The target is the probable GTP-binding protein EngB from Legionella pneumophila.

Target sequence: MPINLYSKAVFLKSAARVNQLPEDSGYEVAFAGRSNAGKSSALNCLTNNKNLARTSKTPGRTQLINLFSLDEQRRLVDLPGYGYAKVAMEVKLEWQKNLAHYLEARQCLRGLILLMDVRHPLKDLDQILVNWALHRELPVHILLTKADKLSRSEVKNAVLKVRQYYELAEHLVSVQAFSSVKKDGVEELISLLDRWYEWN

Starting binder: EKSYLEELLERLKEAESTWVRLFLAHEFFEYVKKNGASKDDLPYAKEISKLVKEELEAYGLYNSVKEMEELLEKTEKQN

Every structure and binding outcome here is a computed prediction, and none has been measured.

## Mutant 1: W19H

Against the target, the W19H mutant is predicted to perform far worse than the baseline, the best design so far, which here is the starting binder. W19, on binder helix 2, lies among target Y82, L99, A100, I128, L129 and W132 and hydrogen-bonds to Q96. Histidine is probably too small and polar for this largely hydrophobic pocket, though the mutant cannot be placed reliably enough to check. W19 stays.

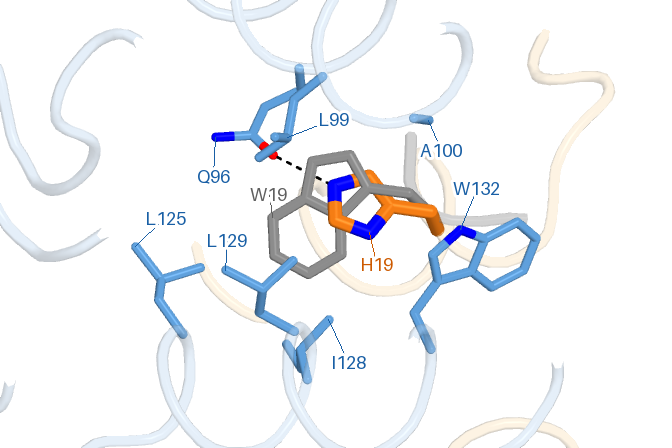
W19H beside target Q96, L99, I128 and W132, with the old side chain gray, the new one orange and target residues blue. Throughout, dashed lines are the polar contacts of just the one model drawn; the description keeps to bonds found in a majority of the models.

## Mutant 2: W19Q

If W19Q is made, the binder is expected to bind far worse. Again, no trustworthy complex emerges. Glutamine can donate a hydrogen bond, as histidine can, so both results suggest that the pocket depends on tryptophan's broad nonpolar surface. The substitution is dropped.

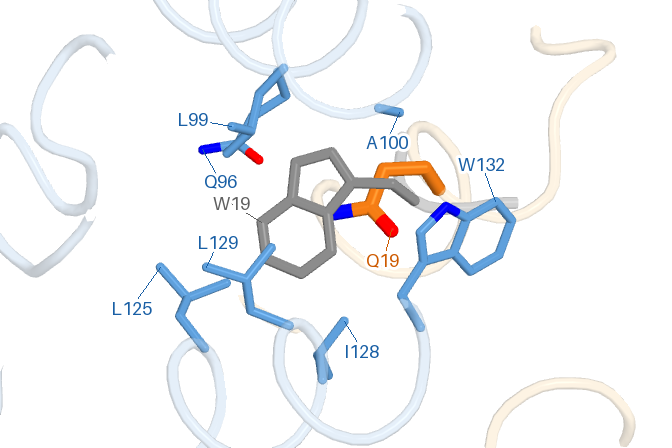
W19Q among target Q96, L99, I128 and W132.

## Mutant 3: R11L

The predicted affinity of the R11L mutant, set against the baseline, comes out about even. On binder helix 1, leucine rests against target L93 just as arginine does. A hydrocarbon chain seems sufficient for that contact, but with no gain, R11 remains.

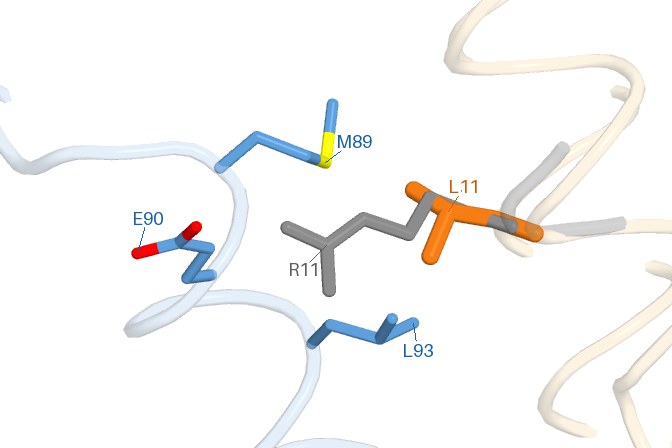
R11L near target M89, E90 and L93.

## Mutant 4: F23Y and H26D

With F23Y and H26D, the modelled interaction is essentially undisturbed. The ring at binder position 23 trades target L125 for Y82, while binder D26 keeps the contact with target L125 and adds a salt bridge to R34. Elsewhere, binder T18 and Y59 lose target W132, so gains and losses may cancel. Neither substitution is kept.

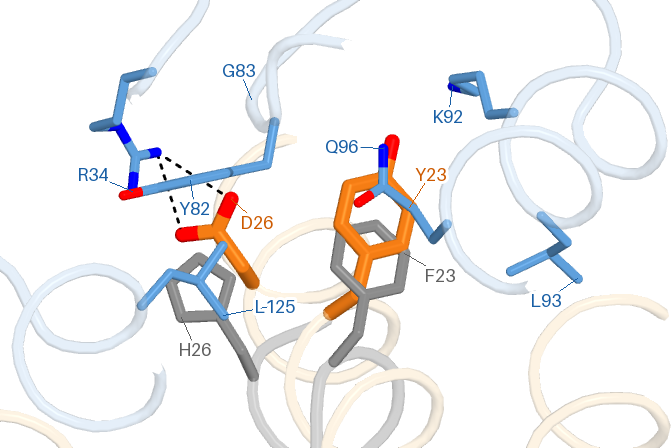
F23Y and H26D with target R34, Y82, K92 and L125.

## Mutant 5: V20Y and E27D

The model suggests that V20Y and E27D leave affinity far lower than before. Both positions keep their partners and add hydrogen bonds, binder Y20 to the backbone of target L93 and binder D27 to target Q96. However, binder W19 loses its hydrogen bond and packing with Q96. The bulkier ring or the shorter acid may disturb that anchor, but their effects cannot be separated. Both are discarded.

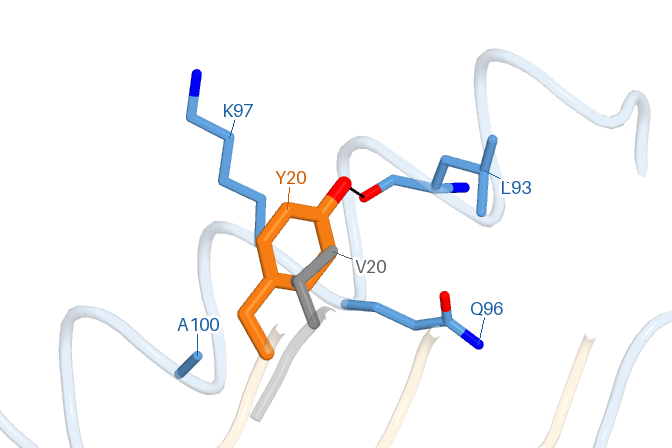
V20Y beside target L93, Q96, K97 and A100.

## Mutant 6: T18I and F23R

The mutant carrying T18I and F23R is predicted to perform far worse than the baseline. Beforehand, binder T18 touches target W132, and binder F23 lies against target K92, L93, Q96 and L125. Afterwards the binding arrangement is uncertain. Putting a charge into the ring's partly nonpolar site is a plausible cause, although T18I may contribute. The baseline stands.

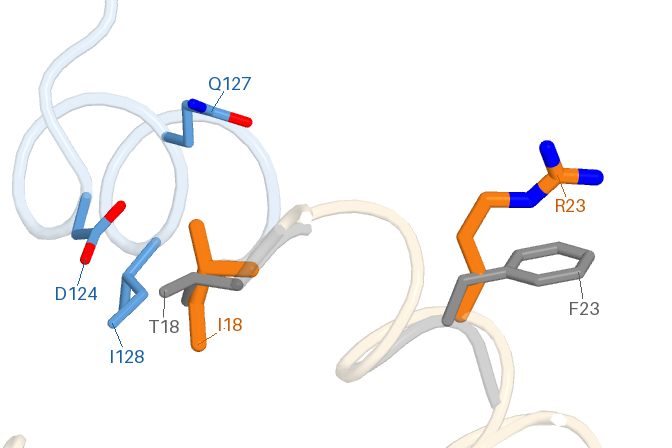
T18I and F23R near target D124, Q127 and I128, with the old binder overlaid on the new pose.

## Mutant 7: S17Y

If S17Y is made, the binder is expected to bind the target better. Serine, in the binder loop before helix 2, only grazes target A100 and E104. Tyrosine settles against both and reaches H101, probably helping by covering surface that serine is too short to use. Binder R11 also gains a salt bridge to target E90. S17Y joins the baseline.

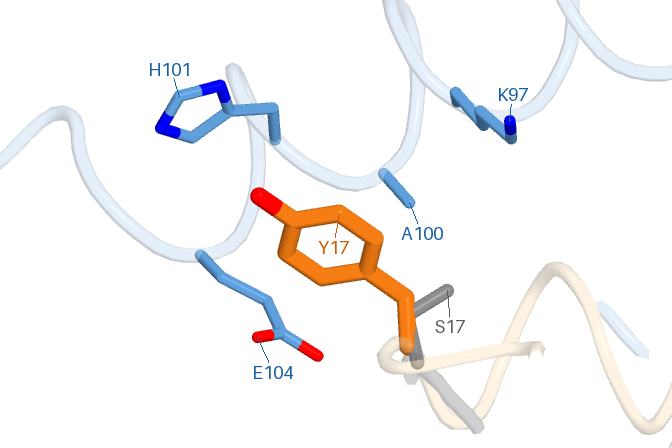
S17Y with target K97, A100, H101 and E104.

## Mutant 8: A58E and S64I

With A58E and S64I, computed affinity comes out ahead of the baseline. Neither original residue has a consistent target contact. Now I64, on binder helix 4, meets target D124 and I128, while E58, on binder helix 3, merely brushes target H135. Added nonpolar packing is an attractive explanation, but neither substitution is tested alone. Both are carried forward.

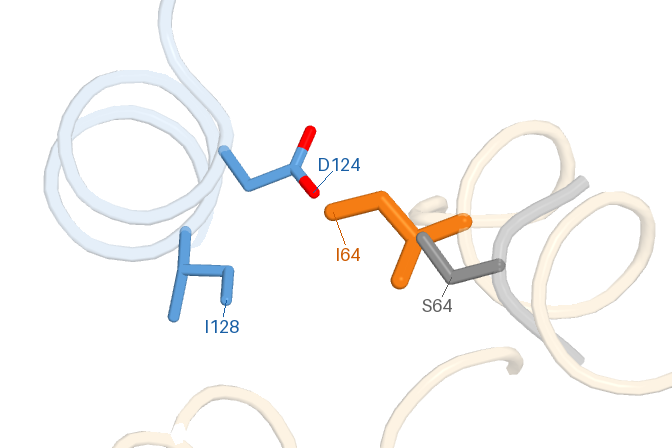
S64I beside target D124 and I128.

## Mutant 9: F23Y

After F23Y alone, the predicted interaction is about as strong as before. The ring keeps target L93, Q96 and L125 but loses K92. The added hydroxyl appears tolerated without finding a useful partner, and F23 stays.

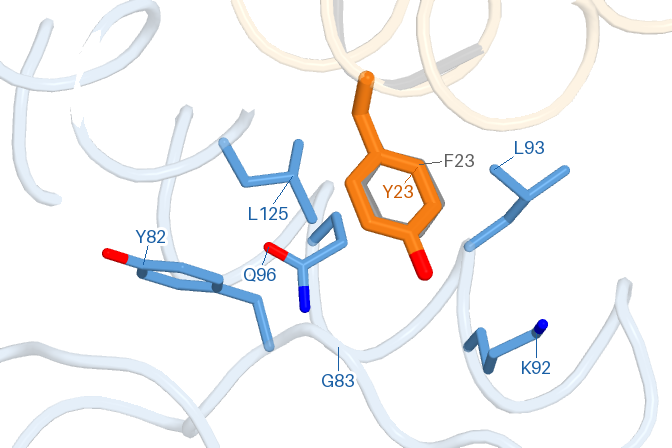
F23Y among target K92, L93, Q96 and L125.

## Mutant 10: L22F

The model suggests that L22F leaves affinity higher than before. Leucine, on binder helix 2, touches target I128 and W132, whereas phenylalanine touches only I128, so its own contacts do not explain the gain. The ring may adjust how the binder sits, since the backbone of binder G60 gains a hydrogen bond to target N131. L22F enters the baseline.

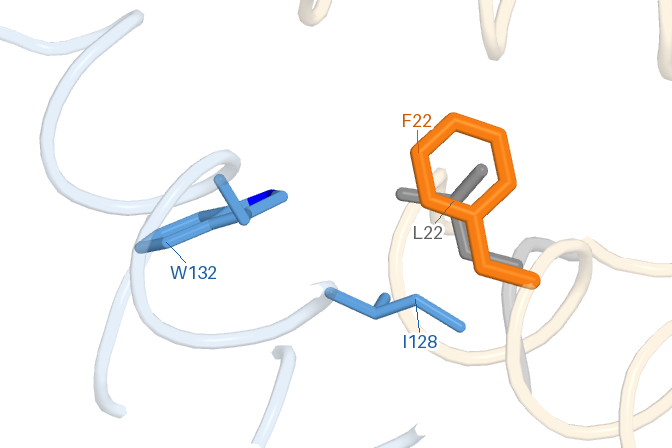
L22F with target I128 and W132.

## Mutant 11: Y59T

Against the target, the Y59T mutant is predicted to perform far worse than the baseline. On binder helix 3, threonine preserves the backbone hydrogen bond to target N131 and the contact with H135, but loses W132. Binder T18 loses that tryptophan too, and binder G60 its hydrogen bond. The large ring likely supports this whole edge of the interface, and Y59 is retained.

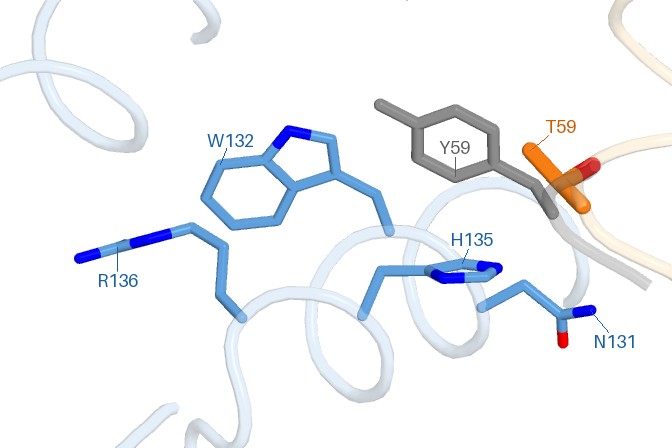
Y59T near target N131, W132, H135 and R136.

## Mutant 12: F23Y alongside F22

If F23Y is made now that the binder carries F22, it is expected to bind about equally well. Tyrosine again gives up target K92 and holds L93, Q96 and L125. The new neighbor does not appear to change this site's preference, so F23 remains.

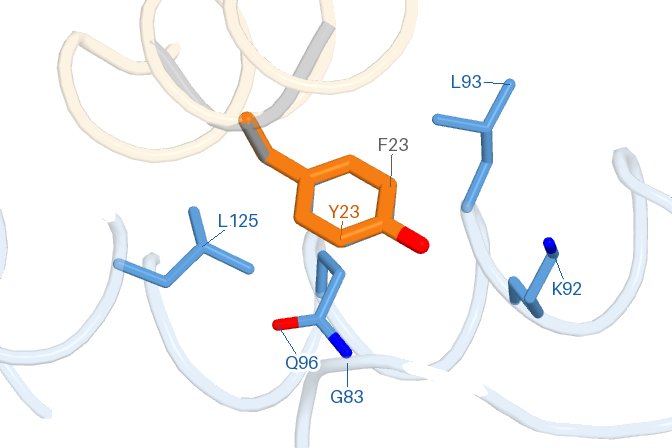
F23Y with target G83, K92, L93, Q96 and L125.

## Mutant 13: T18S and N63P

Predicted affinity with T18S and N63P comes out roughly level with the baseline. Binder position 18 exchanges packing against target W132 for a hydrogen bond to it. Proline, early in binder helix 4, loses asparagine's hydrogen bonds to target Q127 and Y165. Those bonds may be worth little, or gains elsewhere may offset them. The pair is not adopted.

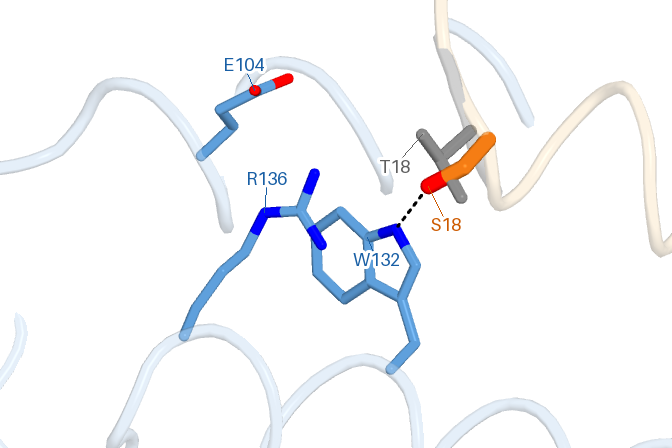
T18S near target E104, W132 and R136.

## Mutant 14: F22M

Under F22M, the computed strength of the interaction hardly changes. Methionine leans on target I128 as phenylalanine does. Both reach farther than the original leucine, so reach may matter more here than aromaticity. F22 stays.

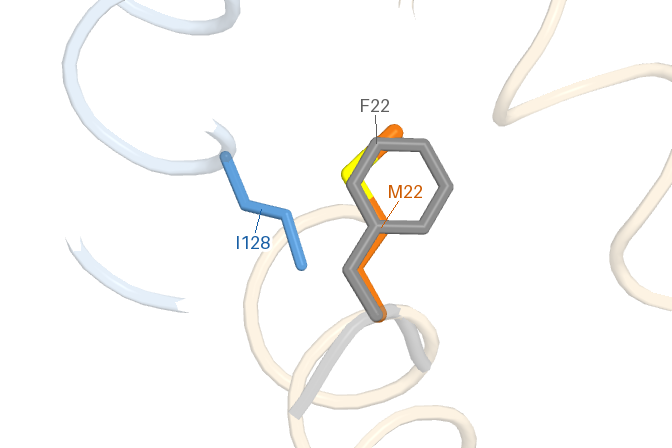
F22M beside target I128.

## Mutant 15: R11F

The model suggests that R11F leaves affinity about where it was. Phenylalanine forfeits the salt bridge to target E90 but still touches E90 and L93 and adds M89. As with leucine earlier, nonpolar contact seems an adequate replacement for arginine. The baseline keeps R11.

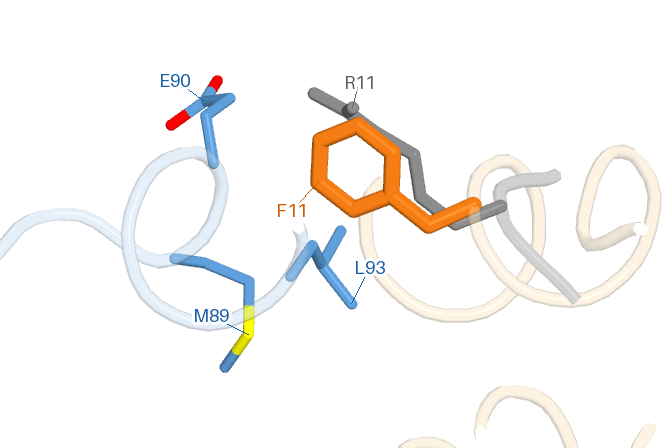
R11F with target M89, E90 and L93.

## Mutant 16: E58Q

The E58Q mutant is predicted to perform on par with the baseline. Acid and amide alike only skim target H135, suggesting that charge matters little at this peripheral binder position. E58 is retained.

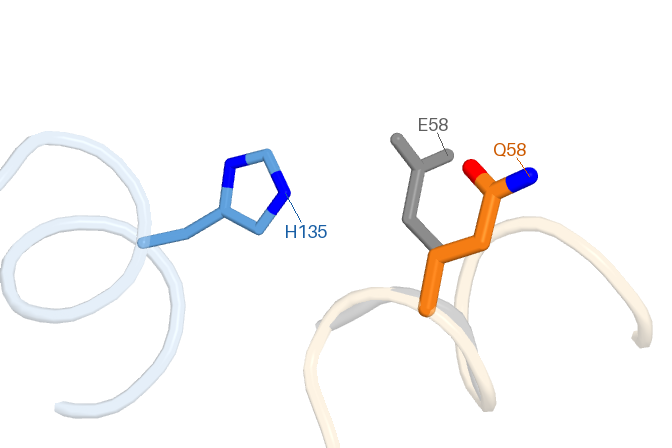
E58Q near target H135.

## Mutant 17: H26I

If H26I is made, the binder is expected to bind about equally well. Isoleucine, on binder helix 2, keeps histidine's contacts with target D124 and L125 and adds I128. Binder W19, F22, L61 and I64 already surround that residue, perhaps leaving little surface to bury. H26 stays.

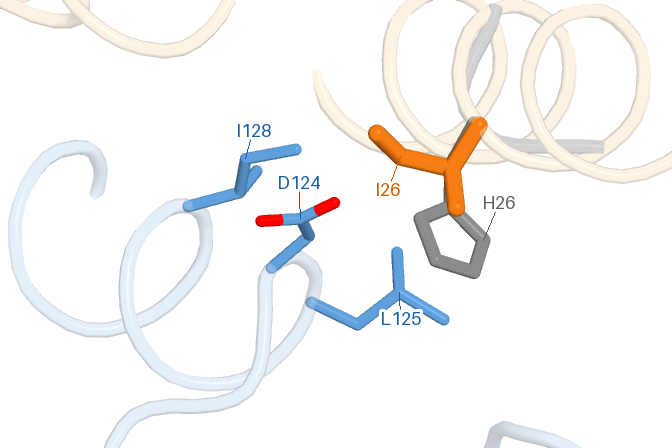
H26I beside target D124, L125 and I128.

## Mutant 18: G60T and L61W

With G60T and L61W, modelled affinity comes out far behind the baseline. In this binder loop, G60 makes a backbone hydrogen bond to target N131, and binder L61 nestles against target Q127, I128 and N131. The replacements lose these contacts: threonine meets target Y165, which tryptophan scarcely reaches. The loop may need glycine's flexibility, leucine's smaller size, or both. Neither substitution is kept.

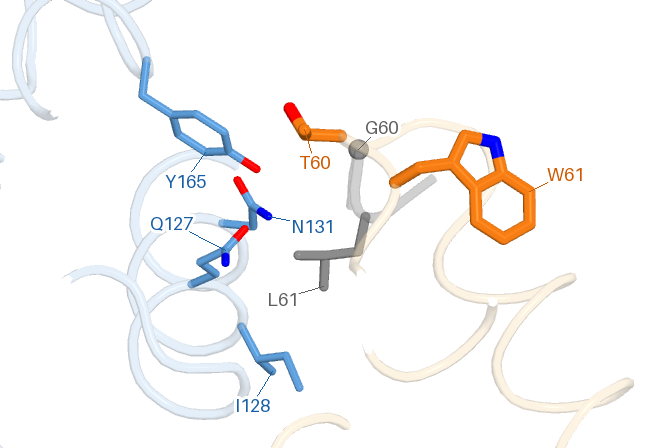
G60T and L61W with target Q127, I128, N131 and Y165.

## Mutant 19: H26F

Due to H26F, the predicted interaction is slightly undermined. Phenylalanine touches target D124 and L125 as histidine does, but binder W19 loses its contact with L125. Since isoleucine is tolerated, ring bulk is a likelier cause than lost polarity. H26 remains.

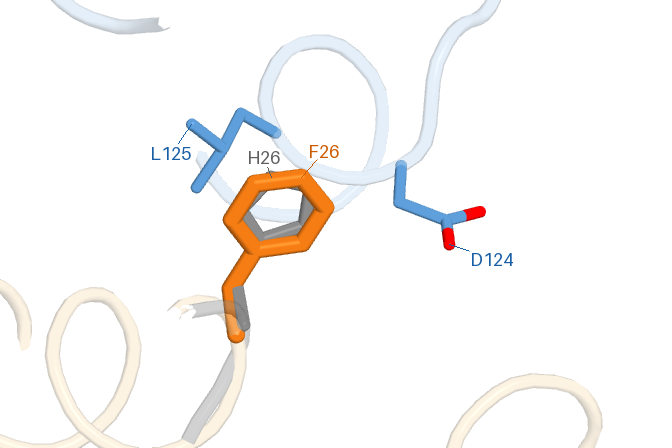
H26F beside target D124 and L125.

## The resulting design

The best design overall is mutant 10, which carries S17Y, L22F, A58E and S64I. It is predicted to bind far better than the starting binder, and its interface is modelled with confidence.

Final sequence: EKSYLEELLERLKEAEYTWVRFFLAHEFFEYVKKNGASKDDLPYAKEISKLVKEELEEYGLYNIVKEMEELLEKTEKQN

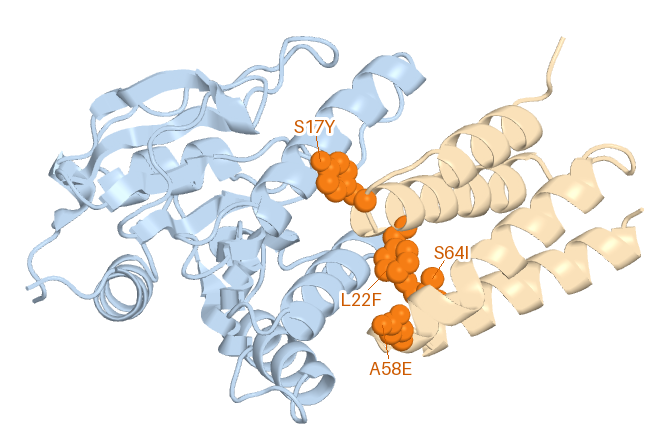
The final complex, with the target pale blue, the binder pale orange and side chains that differ from the start as orange spheres.

## What EngB wants from a binder

The predictions favor an interface built on binder helix 2. Position 19 calls for tryptophan, which fills the pocket around target L99, I128 and L129 and hydrogen-bonds to Q96. Binder position 23 accepts phenylalanine or tyrosine, and position 22 favors phenylalanine or methionine against target I128.

Around that core, the predictions favor binder Y17 over target A100, H101 and E104, binder Y59 against target W132 and H135, and the binder's G60 and L61 beside target N131. Binder I64, which meets target D124 and I128, is supported only as part of a pair with A58E. Binder positions 11 and 58 tolerate losing their charge, and position 26 takes histidine or isoleucine slightly more readily than phenylalanine.

The predictions argue against smaller polar residues at binder positions 19 and 59. They also disfavor V20Y with E27D, T18I with F23R, and G60T with L61W, although the responsible member of each pair is unresolved.